Side-chain changes in a nanobody modelled against a DUF1364 protein

The starting design is a 118-residue nanobody (VHH) that sits with its CDR2, CDR3 and neighbouring framework against loops and helices of a DUF1364 domain-containing protein from Ralstonia mannitolilytica. All structures and outcomes here are computed, not measured, with a model's score for the interface standing in for binding.

Target: MTYRDRKLLSVIHELPCMNCGIHGMTQAAHRNEGKGMGIKTSDALVAALCVDCHRELDSGKNWLREERRDFWNRMYVKTMQQLIERGLIEVAK

Starting design: QVQLQESGGGLVQAGGSLRLSCAASAANFELFNMGWYRQAPGKERAAAAAAFRSGSTGAADSVKGRFTISRDNAKNTVYLQMNSLKPEDTAVYYCAAQKDIRSGEWYWGQGTQVTVSS

Numbering is sequential along each chain rather than by an antibody scheme. The binder's Tyr37, Ala47 and Ala50 cover the target loop from Cys20 to Ile22, and Tyr37 hydrogen-bonds to its backbone. CDR2 meets target Asp52 and Glu56, while CDR3 reaches target Asn19, Trp63, Glu67 and Phe71. Every change is made in the binder, and each candidate is compared with its parent sequence, the best design so far.

The first candidate is Ala50→Gly + Ile101→Val + Arg102→Leu. Ala50 rests on target Ile22, and Ile101 on target Glu56, Trp63 and Phe71. Arg102 lies against target Trp63, forms a salt bridge with Glu67 and hydrogen-bonds to Asn62 and Arg74. The candidate ranks worse. Gly50 only grazes Ile22, Val101 gives up Trp63 for target Asn19 and Cys53, and Leu102 keeps only nonpolar contacts. The lost polar bonds are a plausible cost, though not an isolated one.

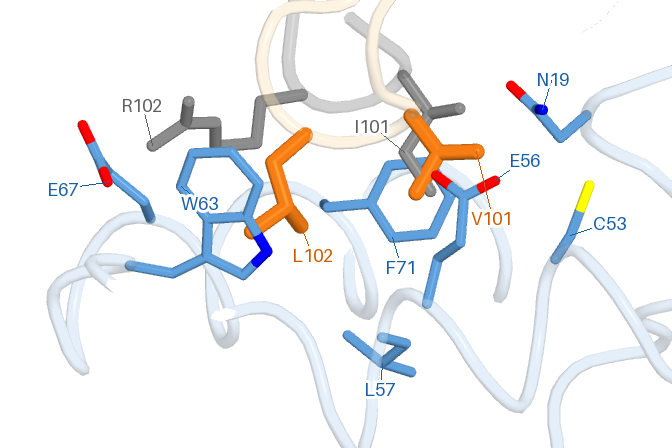
Ile101→Val and Arg102→Leu near target Trp63, Glu67 and Phe71, with old side chains gray, new ones orange and target residues blue. Only one of the repeated predictions is pictured each time, with dashes for its possible hydrogen bonds; some don't hold up in repeat predictions, and the text doesn't count them.

In Asn33→Arg + Ser56→Gly + Trp106→Phe, Asn33 has no stable partner, Ser56 hydrogen-bonds to target Asp52, and Trp106 lies on target Cys20. The result is inferior by the score. Arg33 pairs with Asp52, but both binder Ser54 and position 56 lose their bonds to it, and Phe106 and binder Phe52 draw away from Cys20. The new salt bridge apparently cannot offset these losses.

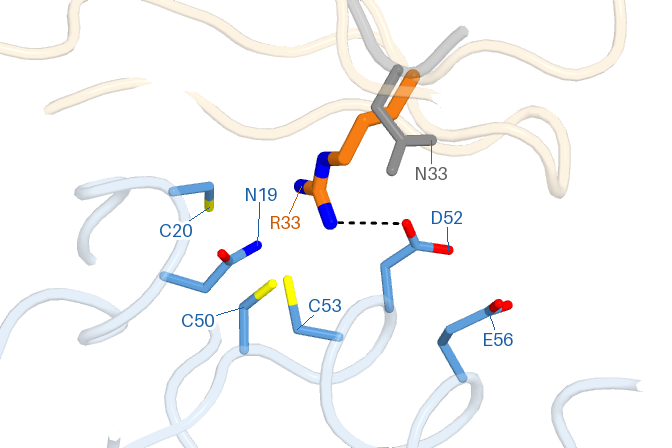
Asn33→Arg near target Asp52 and Glu56.

Ala50→Val + Ile101→Met enlarges the residue on target Ile22 and alters the one on target Glu56, Trp63 and Phe71. It ranks far better and becomes the parent sequence. Val50 now also touches target Cys20, and Met101 adds target Asn19, Cys53 and Leu57, although binder Ser54 loses its hydrogen bond. Valine's extra bulk and methionine's flexible reach probably fill these largely nonpolar surfaces more fully; their shares cannot be separated.

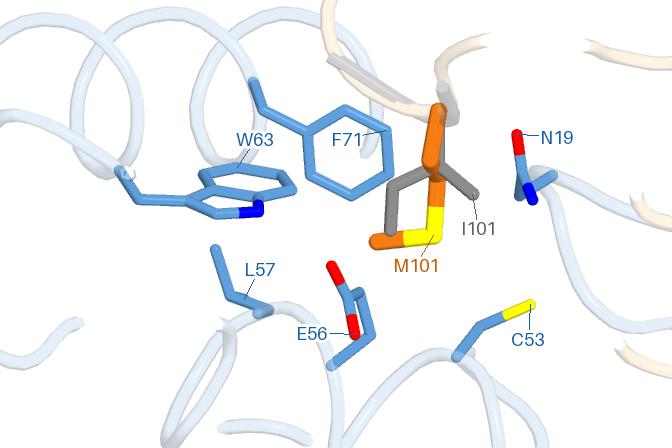
Ile101→Met among target Cys53, Leu57, Trp63 and Phe71.

Ala59→Met + Met101→Trp replaces an alanine that skims target Ile22, His23 and Met25, along with the methionine just introduced. This is computed to be unfavorable. Met59 remains peripheral, and Trp101 touches neither target Asn19 nor Leu57. A rigid ring may fit here less well than a flexible chain.

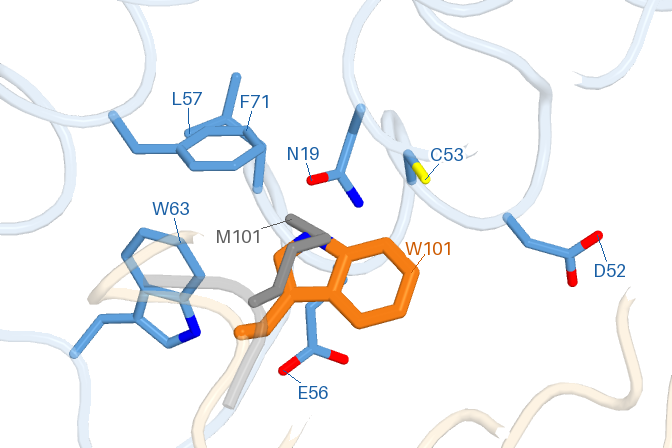
Met101→Trp beside target Cys53, Trp63 and Phe71.

Gly58→Ile + Gln98→Asp + Arg102→Gly alters a glycine at the edge of target Ile22 and Met25, the hydrogen bond to target Asn19, and the arginine paired with target Glu67. The candidate ranks far worse. The model cannot place it reliably, so its contacts are unknown. Removing the arginine while adding negative charge against an acidic site is one possible explanation.

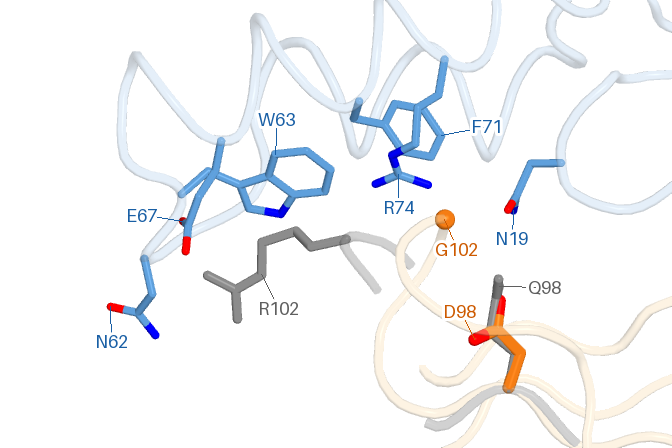
Arg102→Gly and Gln98→Asp near target Asn19 and Glu67, with the variant overlaid on the parent's pose.

In Ser54→Arg + Ser56→Ala + Gly58→Ser, the old serines face target Asp52, with only Ser56 bonded to it, and Gly58 brushes target Ile22 and Met25. The ranking is essentially unchanged, and the parent stays. Arg54 forms a salt bridge with target Glu56 and Ser58 settles on Ile22, perhaps balancing the hydrogen bond that Ala56 cannot make.

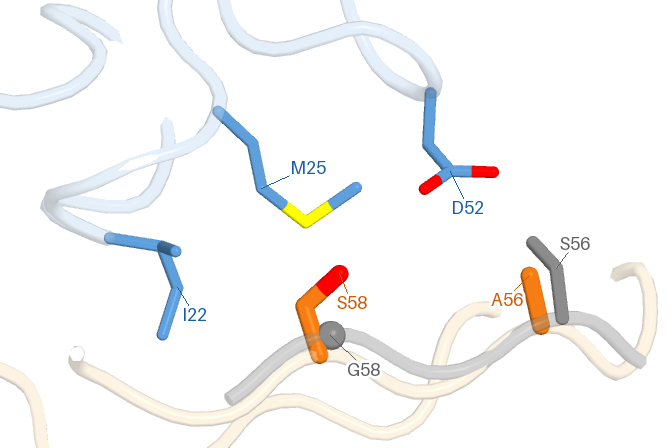
Gly58→Ser and Ser56→Ala near target Ile22, Met25 and Asp52.

Val50→Lys + Arg102→Lys puts lysine in place of both the valine on target Cys20 and Ile22 and the arginine on target Trp63 and Glu67. It is inferior by the score. Lys102 reproduces the arginine's contacts, whereas Lys50 leaves Cys20 and reaches target Met25 and Asp52. A charge in this nonpolar spot is the more visible suspect, despite its salt bridge to Asp52.

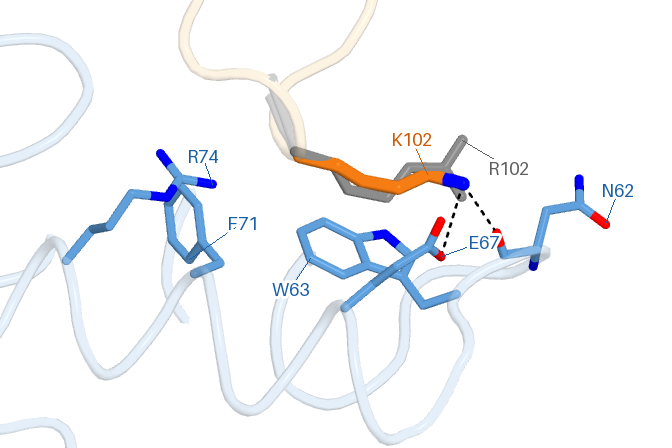
Arg102→Lys near target Asn62, Trp63 and Glu67.

Ser56→Tyr + Arg102→Lys + Ser103→Leu changes the partners of target Asp52 and Glu67, plus a serine just touching target Arg74. This candidate ranks worse. Tyr56 lies against target Asp52 and Arg55 without the hydrogen bond, Leu103 gains nothing, and Lys102 again keeps its partners. The missing bond may matter, but lysine is common to this decline and the previous one and may be an imperfect substitute.

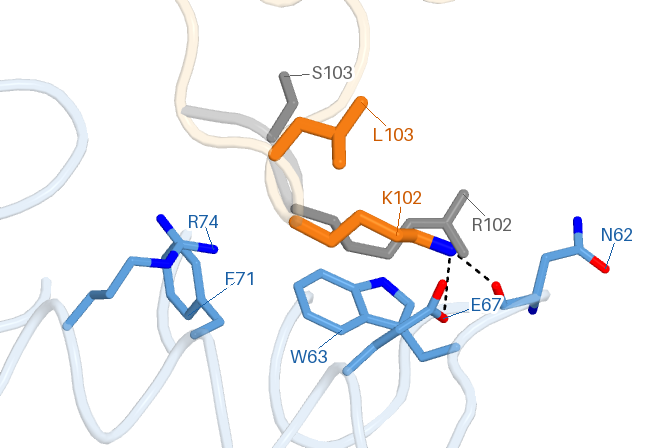
Arg102→Lys and Ser103→Leu near target Glu67 and Arg74.

With Phe52→His + Gly104→Trp, the old ring covers target Cys20, Cys50 and Asp52, and the glycine lies at the fringe of target Arg74. The pair is computed to be unfavorable. His52 retains only Asp52. Trp104 reaches target Arg74 and Met75, but binder Trp106 leaves Cys20 and Met101 loses some contacts. The smaller, more polar ring probably covers the cysteines poorly.

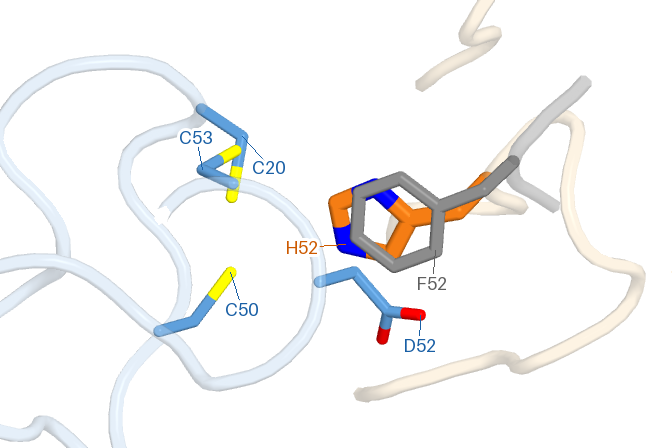
Phe52→His beside target Cys20, Cys50 and Asp52.

Met101→Ile + Ser103→Thr + Trp106→Phe revisits the methionine against target Trp63 and Phe71, the serine near target Arg74 and the tryptophan on target Cys20. It ranks worse. Ile101 no longer reaches target Asn19, Cys53 or Leu57, Phe106 loses Cys20, and Thr103 stays marginal. Shorter reach at positions 101 and 106 is the likely cost.

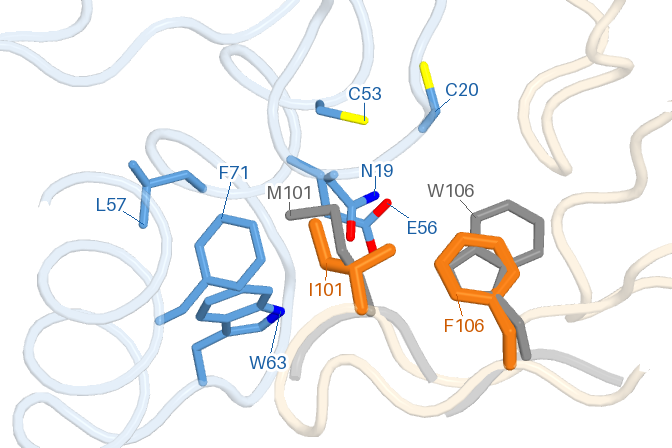
Met101→Ile and Trp106→Phe near target Cys20, Cys53 and Trp63.

Phe52→Ile + Ala59→Val + Met101→Ala replaces the ring on target Cys20 and Cys50, the alanine near target His23, and the methionine on target Trp63 and Phe71. The candidate is far inferior by the score, and no dependable pose emerges. Shrinking two well-packed side chains together presumably leaves too little nonpolar contact.

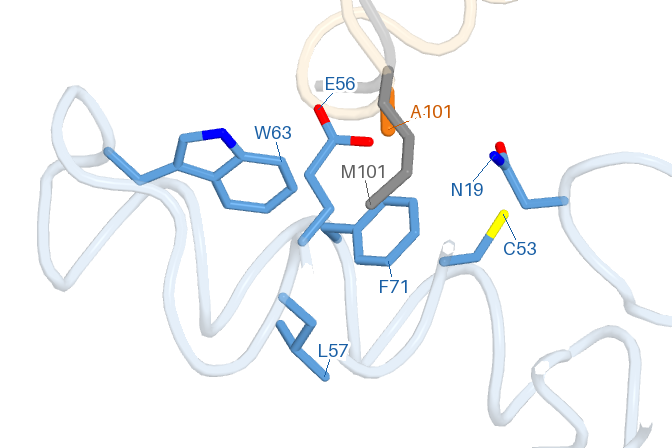
Met101→Ala near target Cys53, Trp63 and Phe71.

Val50→Ala + Trp106→Ala trims two residues that touch target Cys20, with Val50 also on target Ile22. It ranks far worse. Neither alanine reaches Cys20, and in the binder framework Tyr37 loses its packing on Cys20 and Ala47 on Ile22. These side chains seem to support one another around the target loop.

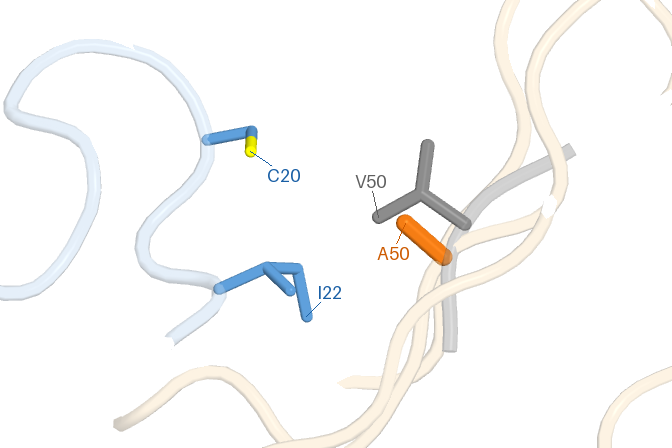
Val50→Ala beside target Cys20 and Ile22.

Met101→Ile + Trp106→Ala again alters the residue against target Cys53 and Trp63 and removes the ring from target Cys20. This is computed to be strongly unfavorable. Despite new CDR2 hydrogen bonds to target His23 and Asp52, the same framework packing disappears, and binder Val50 leaves Cys20. The drop exceeds that of the candidate carrying Ile101, Thr103 and Phe106, suggesting that bulk at position 106 helps seat the loop.

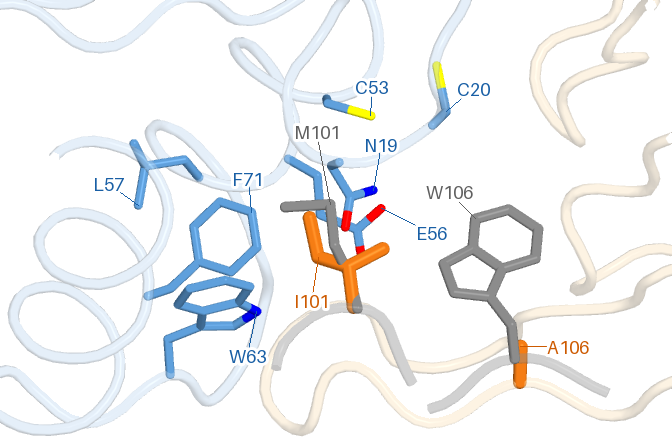
Met101→Ile and Trp106→Ala near target Cys20, Cys53 and Trp63.

Ser54→Lys + Gly104→Pro changes residues in only glancing contact with target Asp52 and Arg74, respectively. The outcome is neutral by the score, so the parent is kept. Lys54 pairs with target Glu56 and Pro104 rests on Arg74, while binder Met101 loses target Asn19 and Leu57. An extra salt bridge may add little because binder Arg53 already engages Glu56.

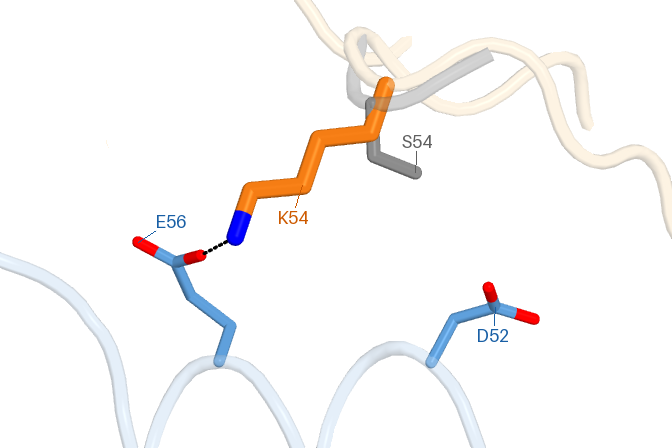
Ser54→Lys near target Asp52 and Glu56.

In Arg53→Lys + Ala59→Leu + Glu105→Val, Arg53 is paired with target Glu56, Ala59 skims the target loop around Ile22, and Glu105 has no lasting contact. The candidate is superior by the score and becomes the parent sequence. Lys53 keeps the salt bridge, Leu59 stays peripheral and Val105 has no stable partner, so contacts do not explain the gain. Removing a negative charge may suit this acidic site.

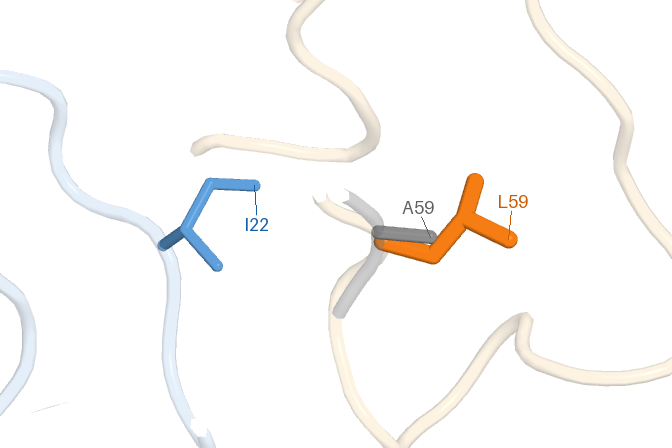
Ala59→Leu near target Ile22.

Gly58→Pro + Lys99→Pro replaces the glycine bordering target Ile22 and Met25 and a lysine with no regular partner. It ranks better, and both prolines are carried forward. Pro58 packs against Ile22 and Met25, while Pro99 makes no steady contact. Binder Trp106 gains a hydrogen bond to the backbone of target Asn19, Phe52 shifts from target Cys50 to Cys53, and Met101 releases Asn19 and Leu57. Added packing and stiffer loops could both contribute.

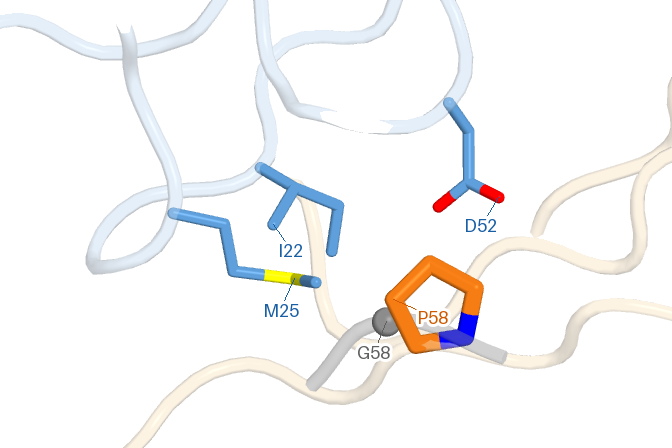
Gly58→Pro beside target Ile22 and Met25.

Phe52→Trp + Ser56→Ala + Arg102→Glu changes the ring on target Cys20, Asp52 and Cys53, the serine bonded to Asp52, and the arginine paired with target Glu67. It ranks far worse. Trp52 adds target Cys50, but Ala56 loses its hydrogen bond, and Glu102 loses the bond to target Asn62 while placing negative charge beside Glu67. That repulsion is the likeliest cause, since Ala56 appeared earlier in a neutral candidate.

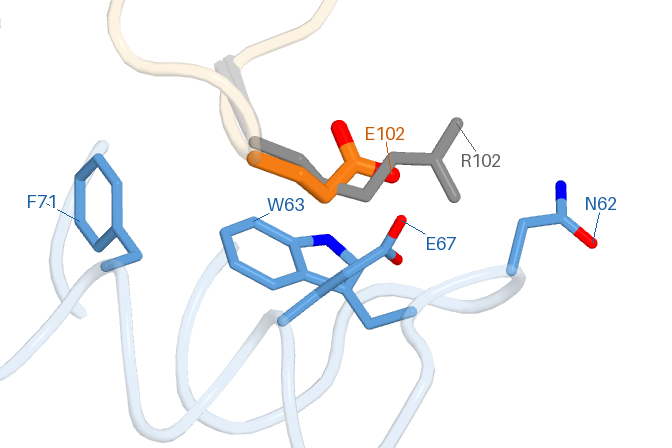
Arg102→Glu near target Asn62, Trp63 and Glu67.

The best design overall carries Ala50→Val + Arg53→Lys + Gly58→Pro + Ala59→Leu + Lys99→Pro + Ile101→Met + Glu105→Val. It ranks far better than the start, and its interface is predicted with confidence.

Final design: QVQLQESGGGLVQAGGSLRLSCAASAANFELFNMGWYRQAPGKERAAAAVAFKSGSTPLADSVKGRFTISRDNAKNTVYLQMNSLKPEDTAVYYCAAQPDMRSGVWYWGQGTQVTVSS

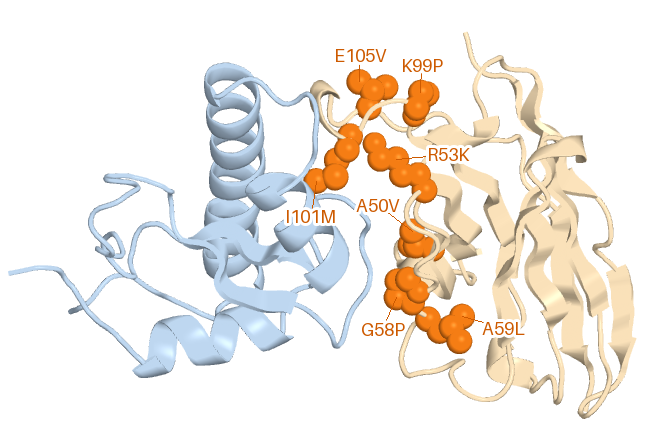
The whole final complex, with the target pale blue, the binder pale orange and side chains that differ from the start as orange spheres.

The predictions favor a binder that encloses the target loop around Cys20 and Ile22 with largely nonpolar side chains: Tyr37 and Ala47 in the framework, valine at 50, phenylalanine at 52, proline at 58 and tryptophan at 106. At binder position 101 they favor flexible methionine against target Cys53, Trp63 and Phe71. The polar contacts that accompany this packing are binder Arg102 with target Glu67, a positive residue at 53 with target Glu56, Ser56 with target Asp52, and Gln98 with target Asn19.

Because changes come in groups, these preferences are inferences. The predictions argue against shrinking the side chains at 50, 52, 101 or 106, placing a charge at 50, and making 102 neutral or acidic. Additional salt bridges to target Asp52 or Glu56 bring no net computed gain in the combinations tried, so covering the nonpolar surfaces appears to be the better priority.